# Replacements in a minibinder against a tetratricopeptide repeat protein

A tryptophan on a target helix, with two binder phenylalanines and an alanine gathered against it, marked this site on a tetratricopeptide repeat protein from Pseudomonadota. All structures and binding outcomes here came from prediction, and none from measurement.

Target sequence: MRFAFIFLALTSFQSFSQDFESTESDILFLKIQELEQEIAELRNELETQAYLLEKLLNELESIGEESEAELTEEIVDEDIFRFEGINDSQSIDEVYDSAINALENDDLENAKRLLDFFLINFPDAERIPLVLFWLGEISFINGDIDDSFIYFLELVSNHEDHWRAPQSHKRLGDIYLSKDDLDNAKAKYNFVLKNYPNNSVSSIVLQILENME

Starting 72-residue binder: MSEFAEALDDRIFQLIERFKASGDKRRYILIMKLFFRNARIVDREESGKISEDEAEAKFREVYRLVLAVASS

In silico complex, binder last:
Amino acid sequence: MRFAFIFLALTSFQSFSQDFESTESDILFLKIQELEQEIAELRNELETQAYLLEKLLNELESIGEESEAELTEEIVDEDIFRFEGINDSQSIDEVYDSAINALENDDLENAKRLLDFFLINFPDAERIPLVLFWLGEISFINGDIDDSFIYFLELVSNHEDHWRAPQSHKRLGDIYLSKDDLDNAKAKYNFVLKNYPNNSVSSIVLQILENME
Amino acid sequence: MSEFAEALDDRIFQLIERFKASGDKRRYILIMKLFFRNARIVDREESGKISEDEAEAKFREVYRLVLAVASS
């Protein structure tokens, strides 16, 4: 009778402690090893892509503005021509997807053209806040600070509940900071902390504010 | 957008800011590419162009690349 209790207790404790601790540890260990192998393979691929990307960027700088503009214009004209006369929701989705694909391929010029086309032709589309966000980011990357400000301001003013609004408010602060307008930069950063305390962007903003001391 | 995709977007945005502040041009270029890729996956799933299972696989691929960029 007491040996049966010890047997049941060992089985139960083995199920509680051994199954939870040992099995979870074994699963986590195997998962970590799998992820480490995948990281190593991806690191090699990323190093190759980074090398090719850097080589391509250096070639574009040496080729000059005319060649870059000519190539970009051909791609954008084909995409715009393909979408001419489109007026349904599936076609709207395709214009947006093409713009983000251009971003992914480091084609900021074509992305901007497609997003500008979207903004002009589909001003009431549900994606307008995302279009404004990406135009703001493209403008920010290009150093077009005044344009970037307008896009992000329109997003937060007209689409204040959109999930991109916290990052857009942060970018407005960054734009003020880039102009050495510390008072307005701090005001925007404090606005983010007050209105989005649980958003991860508030952690970033808090570090920026601490560094401005 | 799924909780995983949202957490991934947040992590990518944090890395963008870190690499920009440190002047790390190479990792900034790579992390920006992943920022756009993740955003495209979100949109393709929400618009029905890919399934939830396809999107999950693609988000996990982005996550692995983000870890590689962060540790390089």

That tryptophan, W134, faced binder helix 2, as did the target's acidic D97 and E104. Helix 1 lay along a more basic stretch containing target R164, K170 and R171. Each design below made replacements in the running best, initially the starting binder.

Design 1. F36Y with D43R, both in helix 2, ranked lower than the start. Y36 kept the packing against target L103, E104 and W134. R43 paired with target D93 and D97 but sat near the like-charged R127, while binder R40 and R44 lost their salt bridges to D97. Competition among the arginines may have contributed, though neither replacement was tested alone.

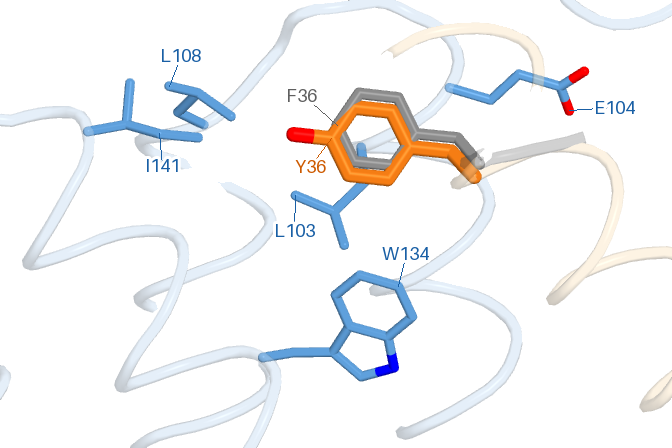
F36Y near target L103, E104 and W134, with the old side chain overlaid in gray, the new one in orange and target residues in blue. Only one of the repeated predictions is pictured each time, with dashes for its possible hydrogen bonds; the text counts only contacts that most of the models share.

Design 2. R40W produced a large predicted loss. From helix 2, the arginine had formed salt bridges with target D97 and E104, packed against I100 and hydrogen-bonded to N101. The variant could not be placed reliably, but a neutral ring presumably suited this acidic patch poorly.

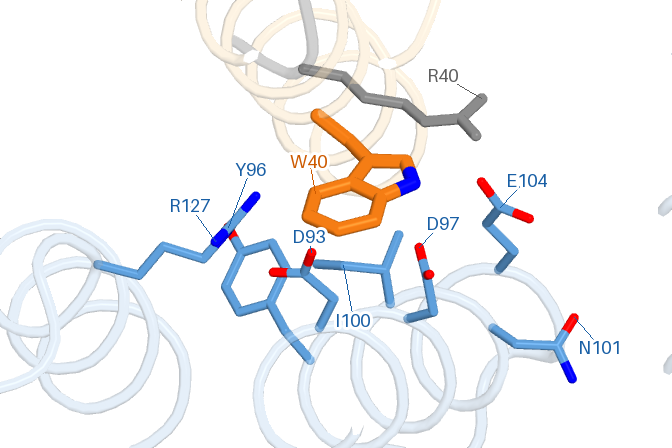
R40W among target D97, I100, N101 and E104.

Design 3. R37Y with A39H was strongly disfavored by the calculation. In helix 2, R37 had paired with target E104, and A39 had nestled against target W134. Lost charge or added bulk could have been responsible, but the new binding geometry was uncertain.

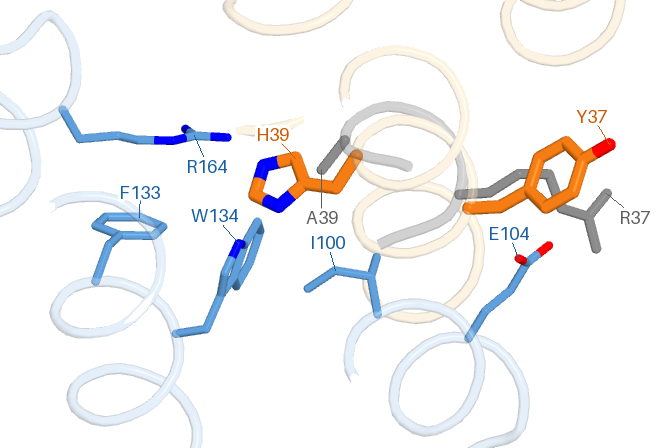
R37Y and A39H laid onto the earlier pose, near target E104 and W134.

Design 4. With A39S and R44Y in helix 2, predicted affinity fell sharply. S39 stayed against target W134 and gained a hydrogen bond to R164, while Y44 exchanged a salt bridge with target D97 for a hydrogen bond and packing. Binder R40 also lost its bridge to D97, so weakened charge pairing may have outweighed the additions.

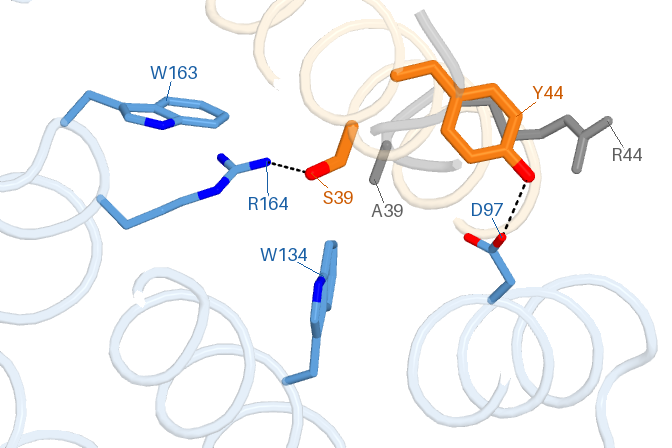
A39S and R44Y with target D97, W134 and R164.

Design 5. K49N, in the loop after helix 2, ranked lower. The lysine had only grazed target D93, E94 and D97; asparagine made no lasting contact, and binder R44 lost its bridge to D97. A short, neutral side chain perhaps offered this acidic surface too little.

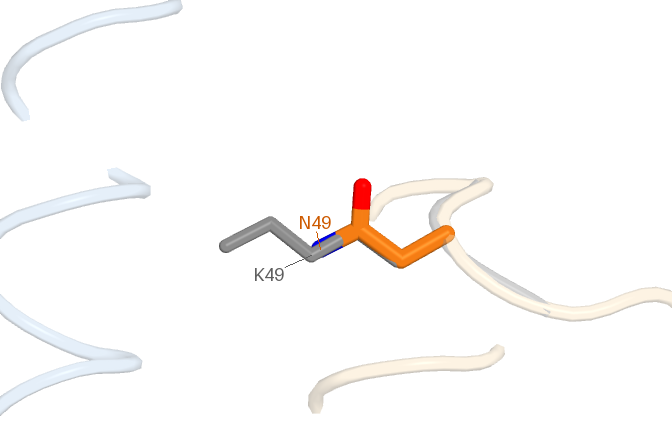
K49N, with the old binder laid onto the new pose.

Design 6. M32E was expected to give a much weaker binder. This helix 2 methionine had lightly brushed target I141, whereas glutamate brought a negative charge near target D106. Repulsion, or the cost of putting charge beside a hydrophobic residue, was a plausible cause.

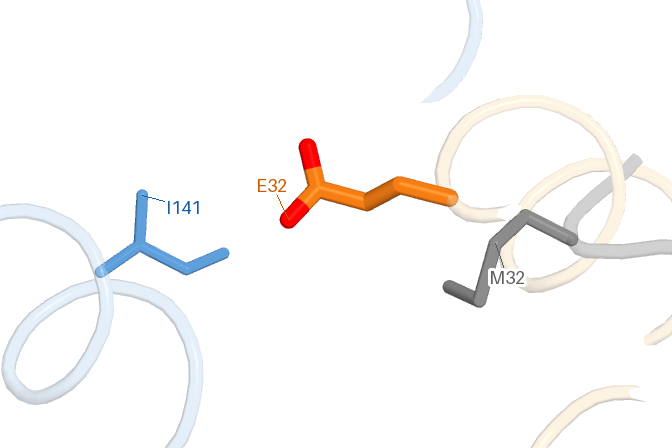
M32E beside target I141.

Design 7. E17V with A68R ranked far lower. E17 in helix 1 had formed salt bridges with target K170 and R171, which valine cannot make; A68 in helix 3 had no consistent contact. That cast suspicion on E17V, though the paired change and an unreliable model left the cause open.

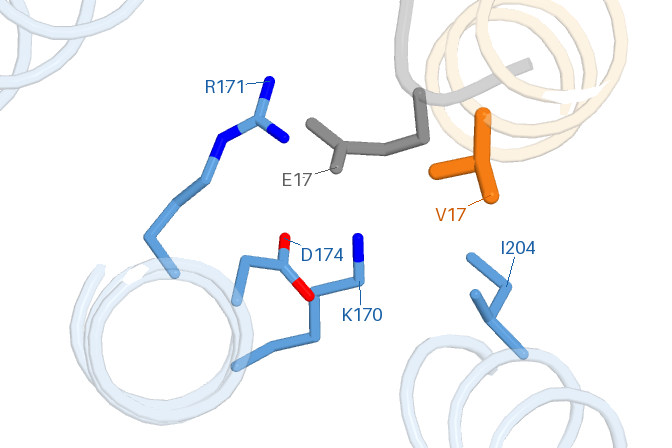
E17V near target K170, R171, D174 and I204.

Design 8. D9V and F35Q together brought a large predicted loss. D9 in helix 1 had paired with target R164, and F35 in helix 2 had rested against target F133, W134 and R164. No dependable pose emerged; removing either the charge or the aromatic ring could have been costly.

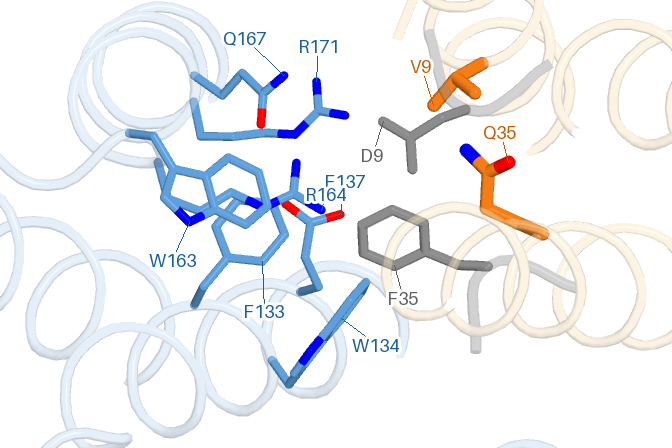
D9V and F35Q with target F133, W134, W163 and R164.

Design 9. The calculation strongly disfavored R37I. Isoleucine could not reproduce the arginine's salt bridge to target E104, and the binder's placement became uncertain. Along with design 3, this suggested a preference for a long, positive side chain here.

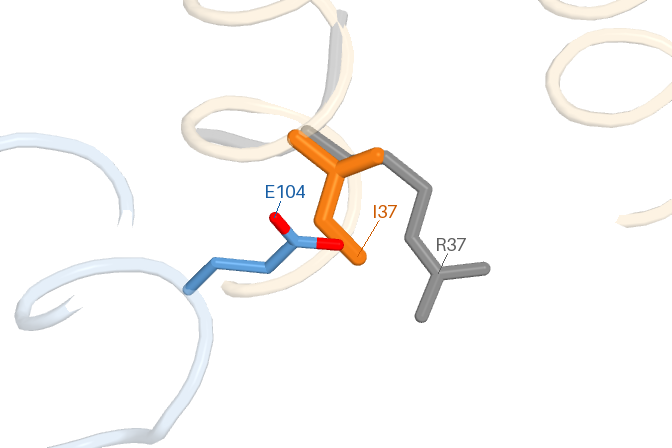
R37I laid onto the earlier pose, beside target E104.

Design 10. E17D with K20R, both in helix 1, ranked higher and became the running best. The shorter D17 gave up packing against target K170 and I204 but kept the salt bridges to K170 and R171. R20 settled against target F140, which lysine had scarcely reached, despite the nearby positive R171. Arginine's flat end often suits aromatic rings, but either replacement could have supplied the gain.

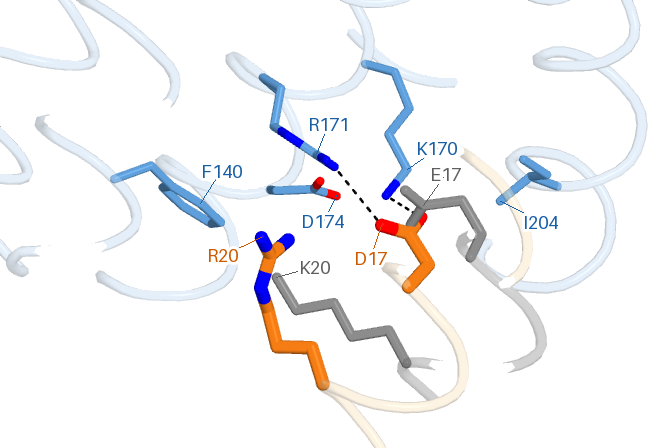
E17D and K20R near target F140, K170 and R171.

Design 11. Predicted affinity fell steeply with R40Y. Tyrosine preserved packing against target I100 and N101 but lost the salt bridges to D97 and E104. Both aromatic replacements at position 40 had now fared badly, implying that packing could not substitute for charge there.

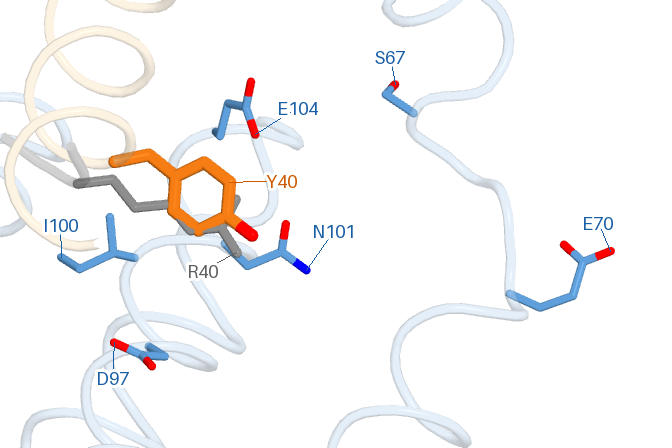
R40Y among target D97, I100, N101 and E104.

Design 12. F13P with L65Y ranked far lower. F13 had lain against target Q167, K170, R171, V201 and I204, while L65 in helix 3 had no regular partner. Proline removed that broad ring and probably disturbed helix 1, although no trustworthy pose was available to show it.

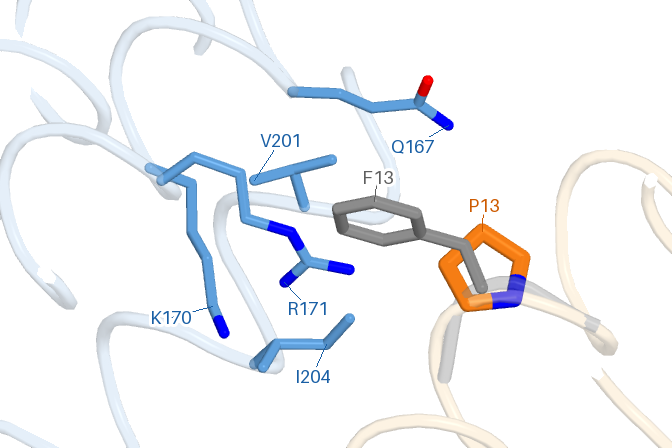
F13P laid onto the earlier pose, near target Q167, R171 and I204.

Design 13. D43G gave a predicted gain and was carried forward. Aspartate's packing against target Y96 and salt bridge with R127 gave way to a backbone hydrogen bond to R127. Binder E46 now paired with that arginine, and binder R44 and S47 packed against target D97 and D93, respectively. Removing the side chain may have let this end of helix 2 sit closer, although binder R40 lost its bridge to target E104.

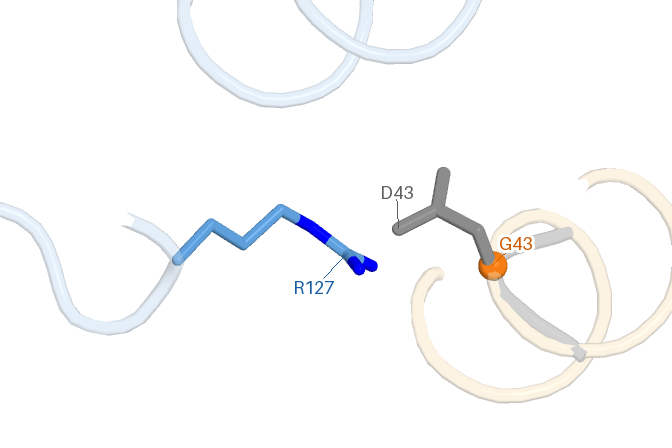
D43G beside target R127, with the old binder laid onto the new pose.

Design 14. D9N with K33F was heavily disfavored by the calculation. Binder D9 had paired with target R164 and hydrogen-bonded to Q167, while K33 in helix 2 had paired with target D106. Both replacements removed a complementary charge, a possible explanation that the uncertain model could not confirm.

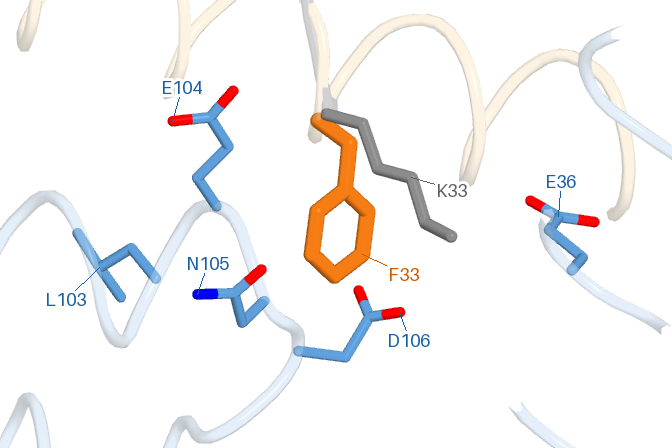
K33F laid onto the earlier pose, near target E104 and D106.

Design 15. D9L and Q14R in helix 1 were expected to make a far weaker binder. Leucine removed the partner for target R164, and arginine added charge where Q14 had touched target I204. The geometry was unresolved. Every design lacking D9 had dropped sharply, but each carried a second replacement.

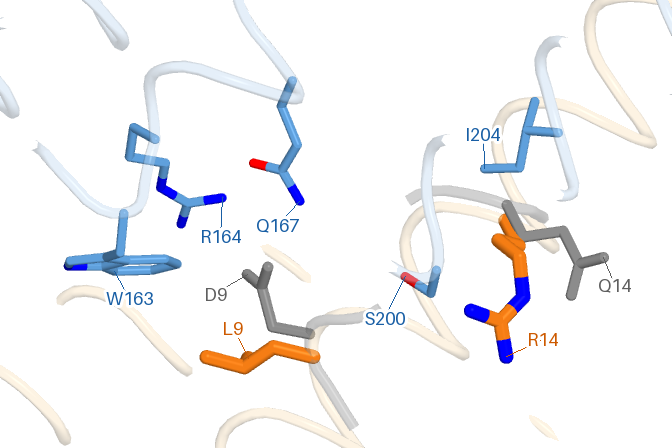
D9L and Q14R laid onto the earlier pose, near target R164 and I204.

Design 16. D10L with R20F led to a large predicted loss. Binder D10 had hydrogen-bonded to target S200; leucine instead touched target Q167, and the binder shifted. F20 still met target F140, so the lost polar anchor on helix 1 was a plausible, unproven cause.

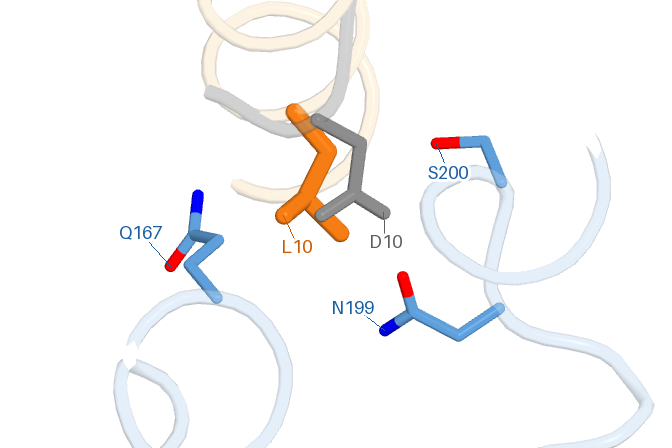
D10L near target Q167, N199 and S200, with the old binder laid onto the new pose.

Design 17. With E6F and K49W, predicted affinity rose, and both were kept. E6 in helix 1 had lacked a stable contact, whereas F6 packed against target W163. In the loop, W49 traded lysine's salt bridge with target E94 for packing across Q90, D93, E94 and D97. Covering more surface probably helped, though the two contributions were not separated.

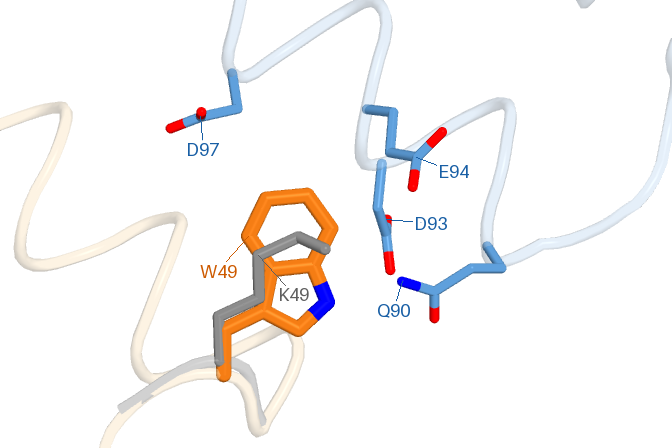
K49W near target Q90, D93, E94 and D97, with the old binder laid onto the new pose.

Design 17 was the best overall, ranking far higher than the start and carrying E6F, E17D, K20R, D43G and K49W in a confidently modelled interface.

Final sequence: MSEFAFALDDRIFQLIDRFRASGDKRRYILIMKLFFRNARIVGREESGWISEDEAEAKFREVYRLVLAVASS

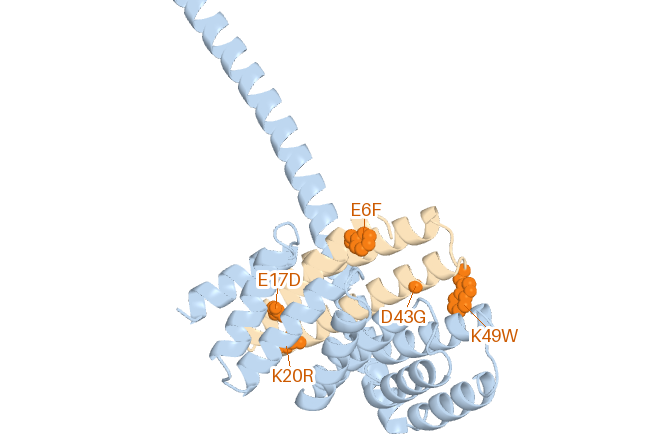
The final complex, with the target pale blue, the binder pale orange and side chains that differ from the start as orange spheres.

The predictions favored aromatic packing flanked by matched charges. Binder F35, F36 and the small A39 surrounded target W134, while binder F13 lay across the target's basic stretch. Helix 1 did best with acidic side chains at 9 and 17 and a hydrogen-bonding one at 10, although all these positions were tested only in pairs. Single replacements gave firmer support for arginines at 37 and 40, facing target E104 and D97.

At the binder's edges, the predictions favored glycine at 43, arginine at 20 together with aspartate at 17, and aromatic rings at 6 and 49 as a pair. They argued against glutamate at 32, asparagine at 49, and trading the charged anchors at 37 and 40 for hydrophobic bulk.